Side-chain substitutions in a nanobody against a YD repeat-containing protein

The target is a YD repeat-containing protein from Antricoccus suffuscus, or possibly one domain of it. Its site combines short strands with loops rich in alanine and aspartate.

Target sequence: MRTADTDATYYRTAATMAYPCGRLLRVTDDGTLAVYDQQQWRALGRAADVPDGAHAITAREASERVGQNA

Starting nanobody: QVQLVETGGGLVQAGGSLRLSCVASGGTSSINIMGWFRQAPGKERDFVAGILIRSGSAYYQDSVKGRFTISRDNAKNTVYLQMNSLKPEDTAVYYCKAVALSSSDSGGTYSVWGRGTLVTVSS

Co-folded model of the target and the binder:
Amino acid sequence: MRTADTDATYYRTAATMAYPCGRLLRVTDDGTLAVYDQQQWRALGRAADVPDGAHAITAREASERVGQNA
Amino acid sequence: QVQLVETGGGLVQAGGSLRLSCVASGGTSSINIMGWFRQAPGKERDFVAGILIRSGSAYYQDSVKGRFTISRDNAKNTVYLQMNSLKPEDTAVYYCKAVALSSSDSGGTYSVWGRGTLVTVSS
């Protein structure tokens, strides 16, 4: 598979009681905002809908979270 | 702190064209995403077009695809919305939005909105 996600921007949402390490978000070049949930990327909306309080993370950190936190 | 100012709204006949500008100032290097939204009377604010600052990639709501074009002038910290083939249904207040990164380690992303510019399309 091509590394299409190298052009995407990744974020971690703010911690909550349900998600104490936040949730992993991805923005792809088509402008889709998605969340990683139950081993799959689920579309949430458009890139402009990135929630307040999220922190940009590297593609390496995002890959590590996918490996740990399916 | 990022600030956004929209200009270019006005009255135009159906089938006409209009170009909106959104000028960003203050901390503009922290902006990751910019976009245009619109709000017609009695409706929720609705997405129109966006641009990913890092890649330059543009994306659009289906109803404006092929008619509207978003672009950025890197030197002027300005995002444009070229609106062609305007319809009465495009009548709305148009808002520019930026998603920026706080310089604070605890702040994260935040959204900034412009004040809006009115576009009226008469039939």

Initially, the binder's CDR2 lies against target Val27 to Gly31, its CDR3 runs along target Val50 to Ala56, and several side chains surround target Arg46 to Ala48. Numbering is sequential along each chain, not by an antibody scheme. All structures and binding effects here come from computation rather than experiment. Each round alters the binder and is compared with the baseline, the best design so far.

Round 1. Tyrosine goes in place of Leu52, which packs against target Val27 and Asp29, and serine in place of Gly108, which grazes target Gly53 to His55. The predicted loss is large. No reliable pose emerges; the ring may crowd the site, but the two effects cannot be separated.

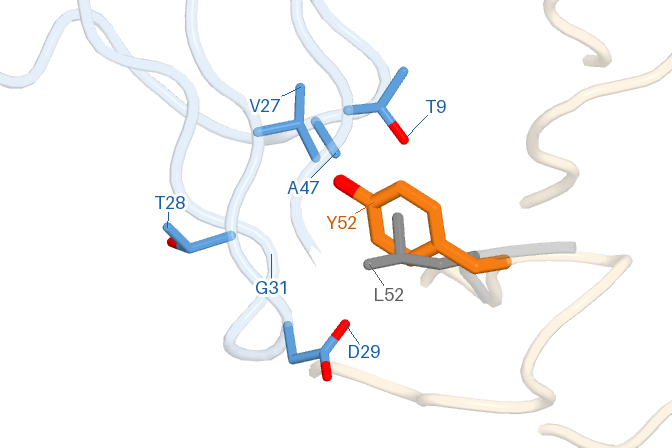
Tyrosine (orange) in place of Leu52 (gray), overlaid on the earlier pose, with target Val27 and Asp29 (blue). In every panel, a dashed line is a polar contact in that particular model; the text counts only contacts that most of the models share.

Round 2. Phenylalanine is tried in place of Tyr59, which contacts target Asp30, Gly31, Arg46 and Ala47 and hydrogen-bonds to the Ala48 backbone. The modelled interaction gets weaker. The pose becomes uncertain, suggesting that the missing hydroxyl serves as an anchor.

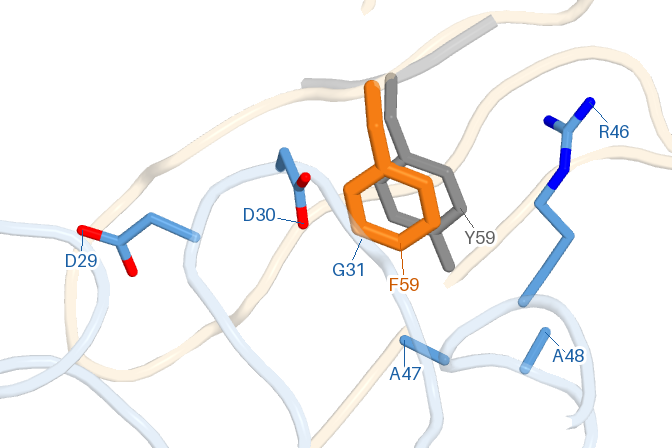
Phenylalanine in place of Tyr59, with target Gly31, Arg46 and Ala48.

Round 3. Valine stands in place of Thr109, which touches target Tyr11, Val50 and Ala54 and hydrogen-bonds to the backbone at Pro51, Gly53 and Ala54. This is computed to be favorable and becomes the baseline. Valine gives up the hydroxyl's bonds but keeps the packing and the main-chain pairing with Gly53 and Ala54. New bonds from binder Asp105 and Gly107 to target His55 and Ala56 may explain the gain.

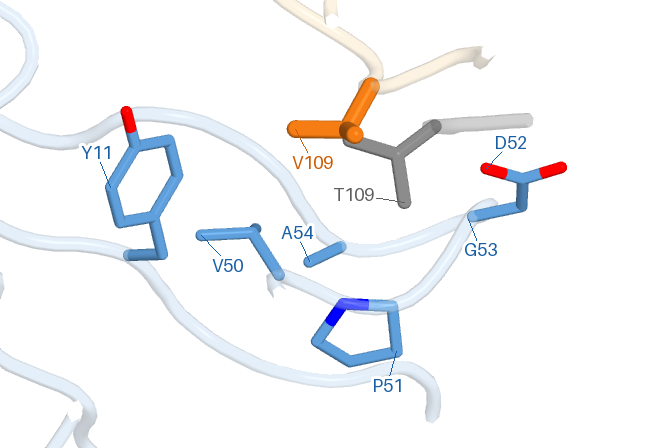
Valine in place of Thr109, with target Tyr11, Val50 and Ala54.

Round 4. Glycine is put in place of Ser29, whose backbone pairs with target Arg2 and Thr3. Predicted binding is essentially unchanged, and serine stays. Glycine makes no lasting contact, so that pairing appears dispensable.

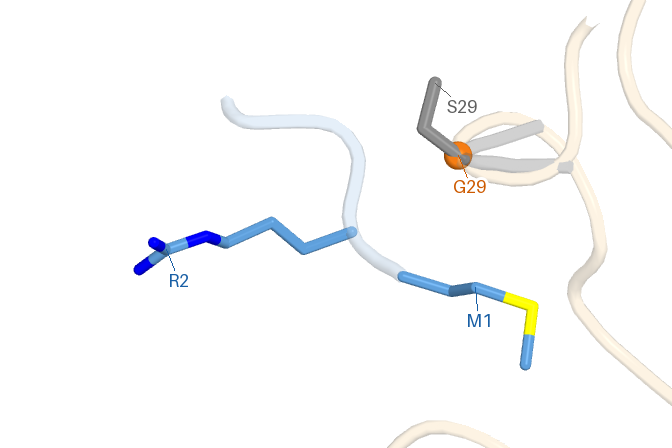
Glycine in place of Ser29, with target Met1 and Arg2.

Round 5. Tyrosine goes in place of Val109, which nestles among target Tyr11, Val50 and Ala54. The variant severely underperforms in silico. It cannot be placed with confidence, probably because the ring is too large for this recess.

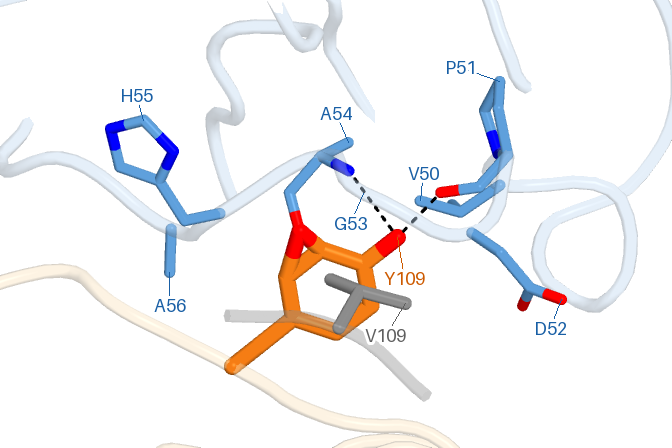
Tyrosine in place of Val109, with target Val50 to Ala56.

Round 6. Aspartate is tried in place of Ser111, a hydrogen-bond partner of target Asp52. This is expected to hurt greatly. No dependable pose results, and repulsion between the two carboxylates is a plausible cause.

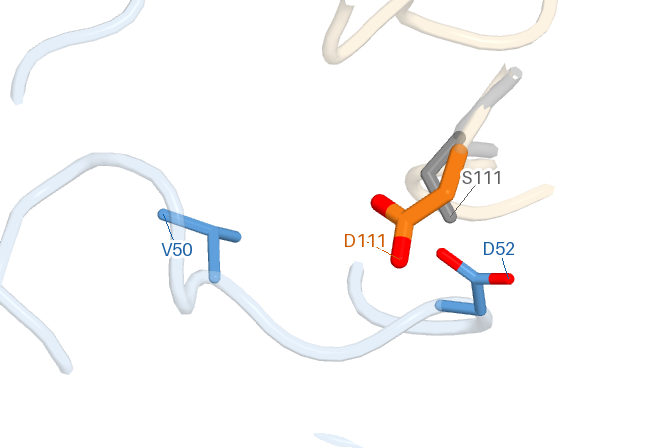
Aspartate in place of Ser111, overlaid on the earlier pose, with target Val50 and Asp52.

Round 7. Arginine stands in place of Gly108, which only brushes target Ala54 and His55. The result is a predicted gain, and it is carried forward. Arginine lies against target Gly53 and His55, apparently adding enough contact to outweigh a lost bond between binder Asp105 and His55.

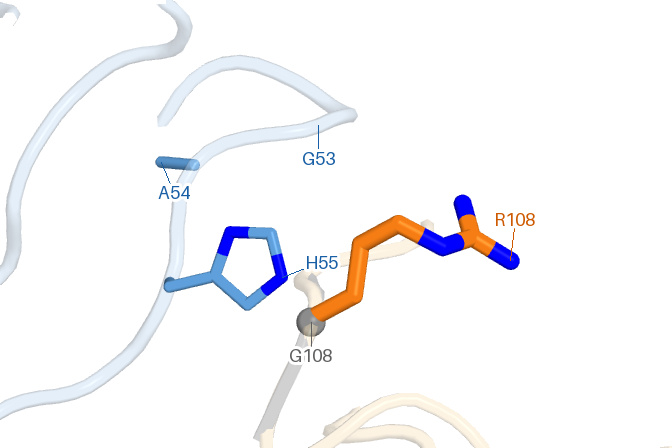
Arginine in place of Gly108, with target Gly53 to His55.

Round 8. Lysine goes in place of Arg54 and phenylalanine in place of Lys97; the original residues hydrogen-bond to the target backbone at Asp5 and Ala48, respectively. The pair is computed to be strongly unfavorable. The pose is unresolved. Phenylalanine cannot supply the bond to Ala48, although either substitution could be responsible.

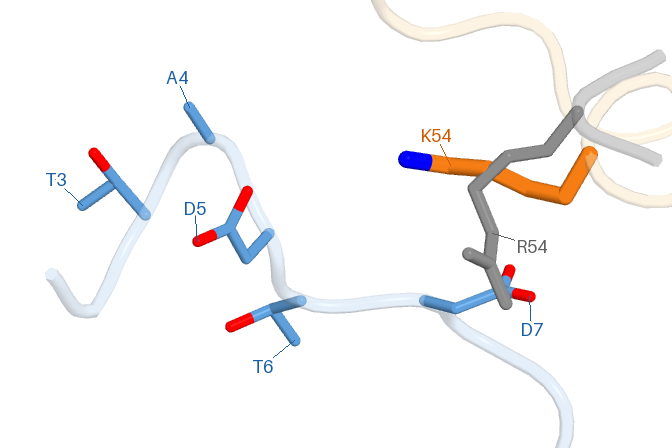
Lysine in place of Arg54, with target Thr3 to Asp7.

Round 9. Tyrosine in place of Ile33, which rests on target Ala47 and Ala48, accompanies threonine in place of Val109, beside target Tyr11, Val50 and Ala54. The modelled interaction gets much weaker, with no trustworthy pose. Since threonine fits in the starting design, crowding by Tyr33 is the likelier cause, though it is not tested alone.

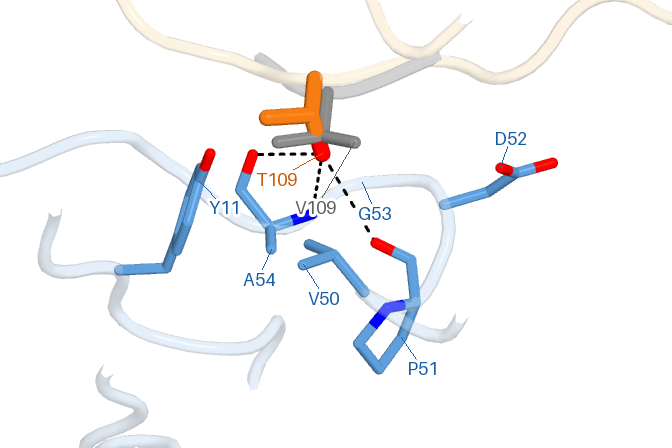
Threonine in place of Val109, with target Tyr11, Val50 and Ala54.

Round 10. Methionine is put in place of Leu52, which touches target Val27 and Asp29. A predicted loss follows. Methionine keeps only the Val27 contact, and a new salt bridge from binder Arg54 to target Asp7 does not compensate. Leucine's compact, branched shape seems to fit better.

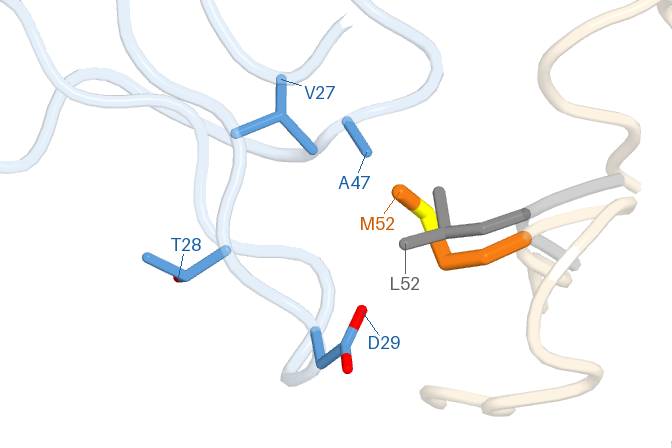
Methionine in place of Leu52, with target Val27 and Asp29.

Round 11. Phenylalanine goes in place of Val109, between target Tyr11, Val50 and Ala54. The computed effect is highly unfavorable. The ring keeps Tyr11 but trades packing on Val50 and Ala54 for Ala56, which loses its contacts with binder Leu101 and Gly107. As with tyrosine, excess bulk is the likely problem.

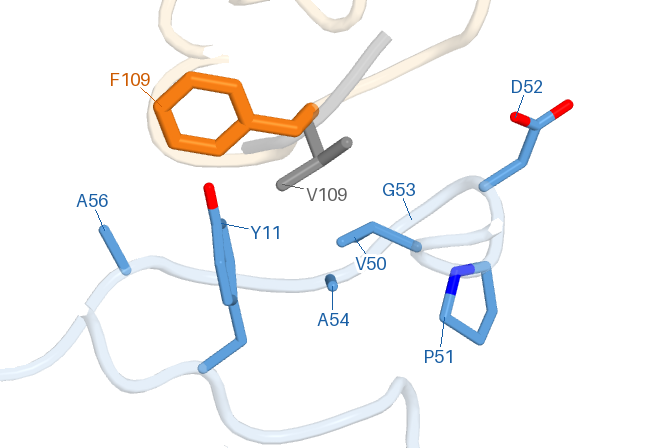
Phenylalanine in place of Val109, with target Tyr11, Val50, Ala54 and Ala56.

Round 12. Glutamine is tried in place of Tyr59, which spans target Asp30, Gly31 and Arg46 to Ala48. It underperforms in silico. Only the Gly31 and Arg46 contacts survive. Taken with round 2, this suggests that the position needs both the ring and its hydroxyl.

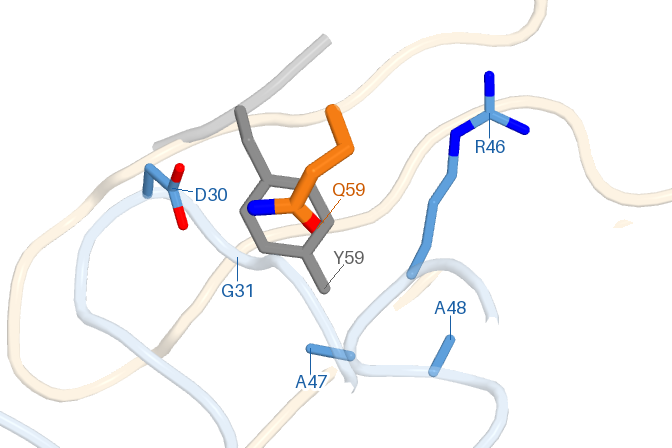
Glutamine in place of Tyr59, with target Gly31 and Arg46 to Ala48.

Round 13. Leucine stands in place of Asn32, which hydrogen-bonds to target Tyr11. The modelled interaction holds level, and the baseline is retained. Leucine packs against target Ala8 and Tyr11, perhaps just repaying the lost bond.

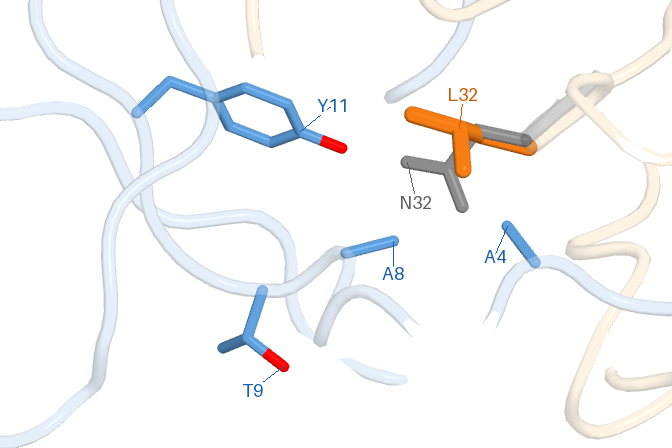
Leucine in place of Asn32, with target Ala8 and Tyr11.

Round 14. Isoleucine goes in place of Asn32, the partner of target Tyr11, and serine in place of Gly107, whose backbone pairs with target Ala56. Together they are expected to help, and both are kept. Isoleucine contacts target Ala8 and Tyr11, while serine preserves the pairing and touches target His55. Either addition could account for the gain.

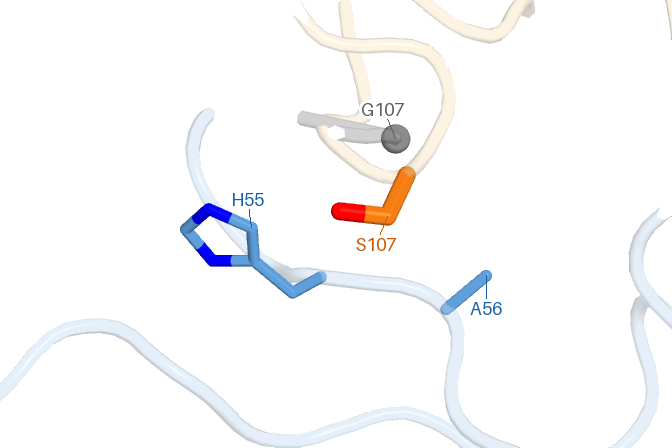
Serine in place of Gly107, with target His55 and Ala56.

Round 15. Threonine alone is put in place of Val109, still against target Tyr11, Val50 and Ala54. The prediction is about even, so valine stays. The hydroxyl's bonds to the target backbone return, while two binder contacts with target His55 disappear. Valine's earlier advantage thus seems to depend on its neighbors, with size mattering more than polarity.

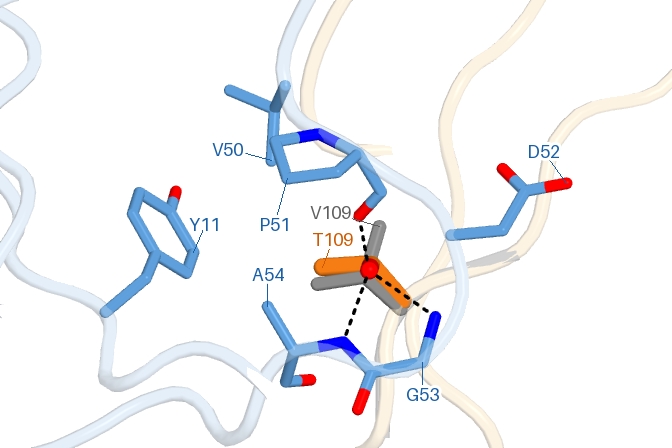
Threonine in place of Val109, with target Tyr11 and Val50 to Ala54.

Round 16. Leucine is tried in place of Ser107, which touches target His55 and pairs with Ala56. It outperforms in silico and joins the baseline. The backbone bond persists, and both Leu107 and binder Leu101 now pack against Ala56, plausibly burying this small nonpolar residue more fully.

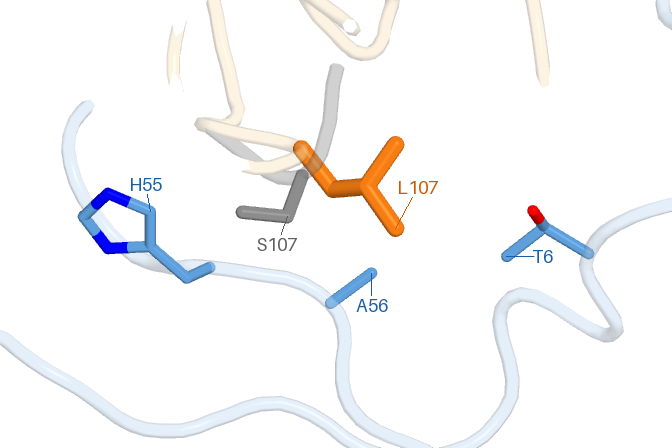
Leucine in place of Ser107, with target Thr6, His55 and Ala56.

Round 17. Arginine goes in place of Leu52, which now rests on target Asp29. The modelled interaction gets far weaker. Yet arginine forms a salt bridge with Asp29, touches target Val27 and bonds to the Ala8 backbone. These contacts do not explain the loss; confining a long, charged side chain may cost more than they return.

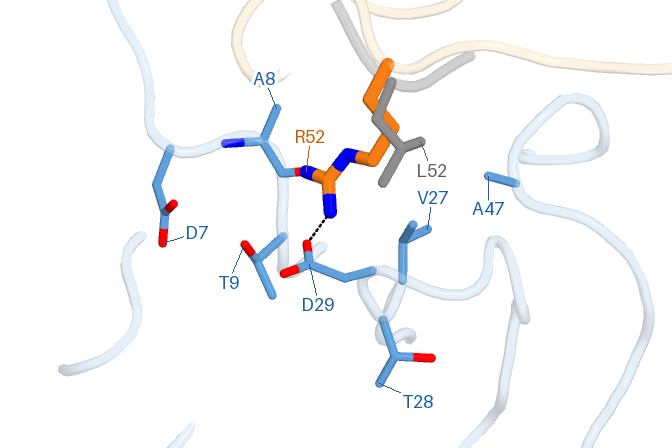
Arginine in place of Leu52, with target Ala8, Val27 and Asp29.

Round 18. Isoleucine stands in place of Ser29, now in only faint contact with target Arg2. The substitution is computed to be neutral and is not kept. Isoleucine merely skims target Arg2 to Ala4, consistent with a peripheral position.

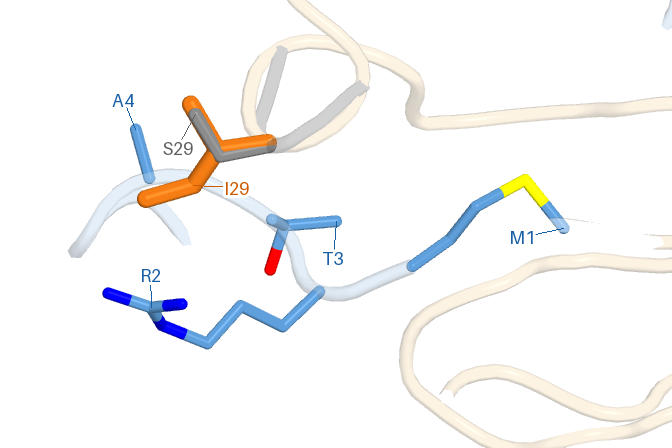
Isoleucine in place of Ser29, with target Met1 to Ala4.

Round 19. Leucine is put in place of Ile32, which lies against target Ala8 and Tyr11. This is expected to hurt. Leucine touches the same residues, but binder Leu101 and Leu107 no longer pack against target Ala56. Isoleucine's branching may therefore help seat the wider interface.

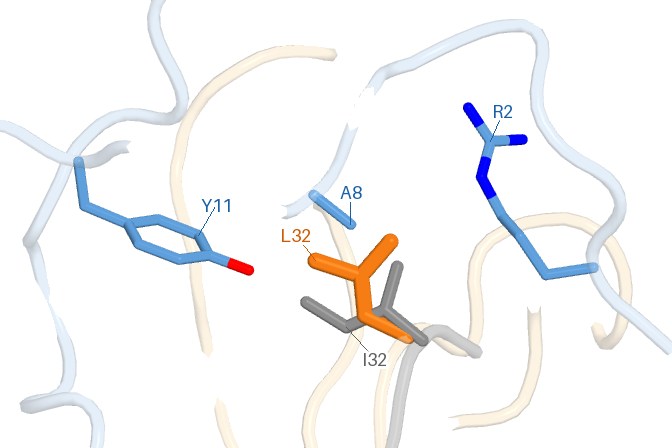
Leucine in place of Ile32, with target Arg2, Ala8 and Tyr11.

The best design is the baseline from round 16, which carries the substituted residues Ile32, Leu107, Arg108 and Val109. Its predicted binding is far stronger than that of the starting nanobody, and its interface is modelled with confidence.

Final nanobody: QVQLVETGGGLVQAGGSLRLSCVASGGTSSIIIMGWFRQAPGKERDFVAGILIRSGSAYYQDSVKGRFTISRDNAKNTVYLQMNSLKPEDTAVYYCKAVALSSSDSLRVYSVWGRGTLVTVSS

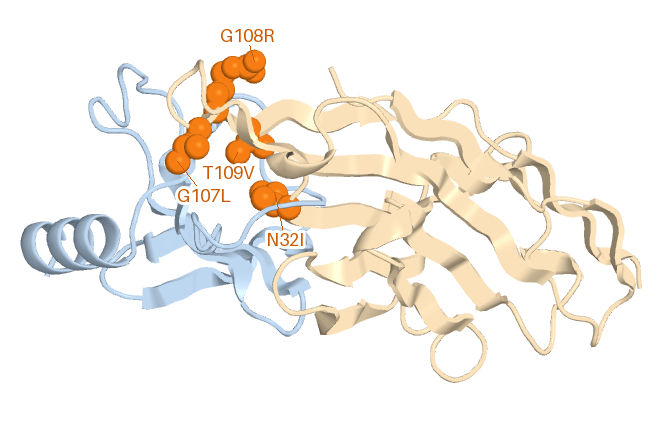
The final complex, with the target pale blue, the binder pale orange and the substituted side chains as orange spheres.

The predictions favor a CDR3 that pairs its backbone with the target strand from Gly53 to Ala56 and covers it with side chains: leucine at binder position 107, arginine at 108 and a small branched residue, valine or threonine, at 109. Elsewhere they favor isoleucine at 32 against target Ala8 and Tyr11, leucine at 52 beside target Asp29, tyrosine at 59 reaching the target Ala48 backbone, and serine at 111 facing target Asp52. Binder Ile33 and Lys97 also seem worth preserving, although the evidence comes only from paired substitutions, whereas position 29 is tolerant. The predictions disfavor aromatic rings at 109, a negative charge at 111, longer side chains at 52, even one that forms a salt bridge, and loss of the ring or hydroxyl at 59.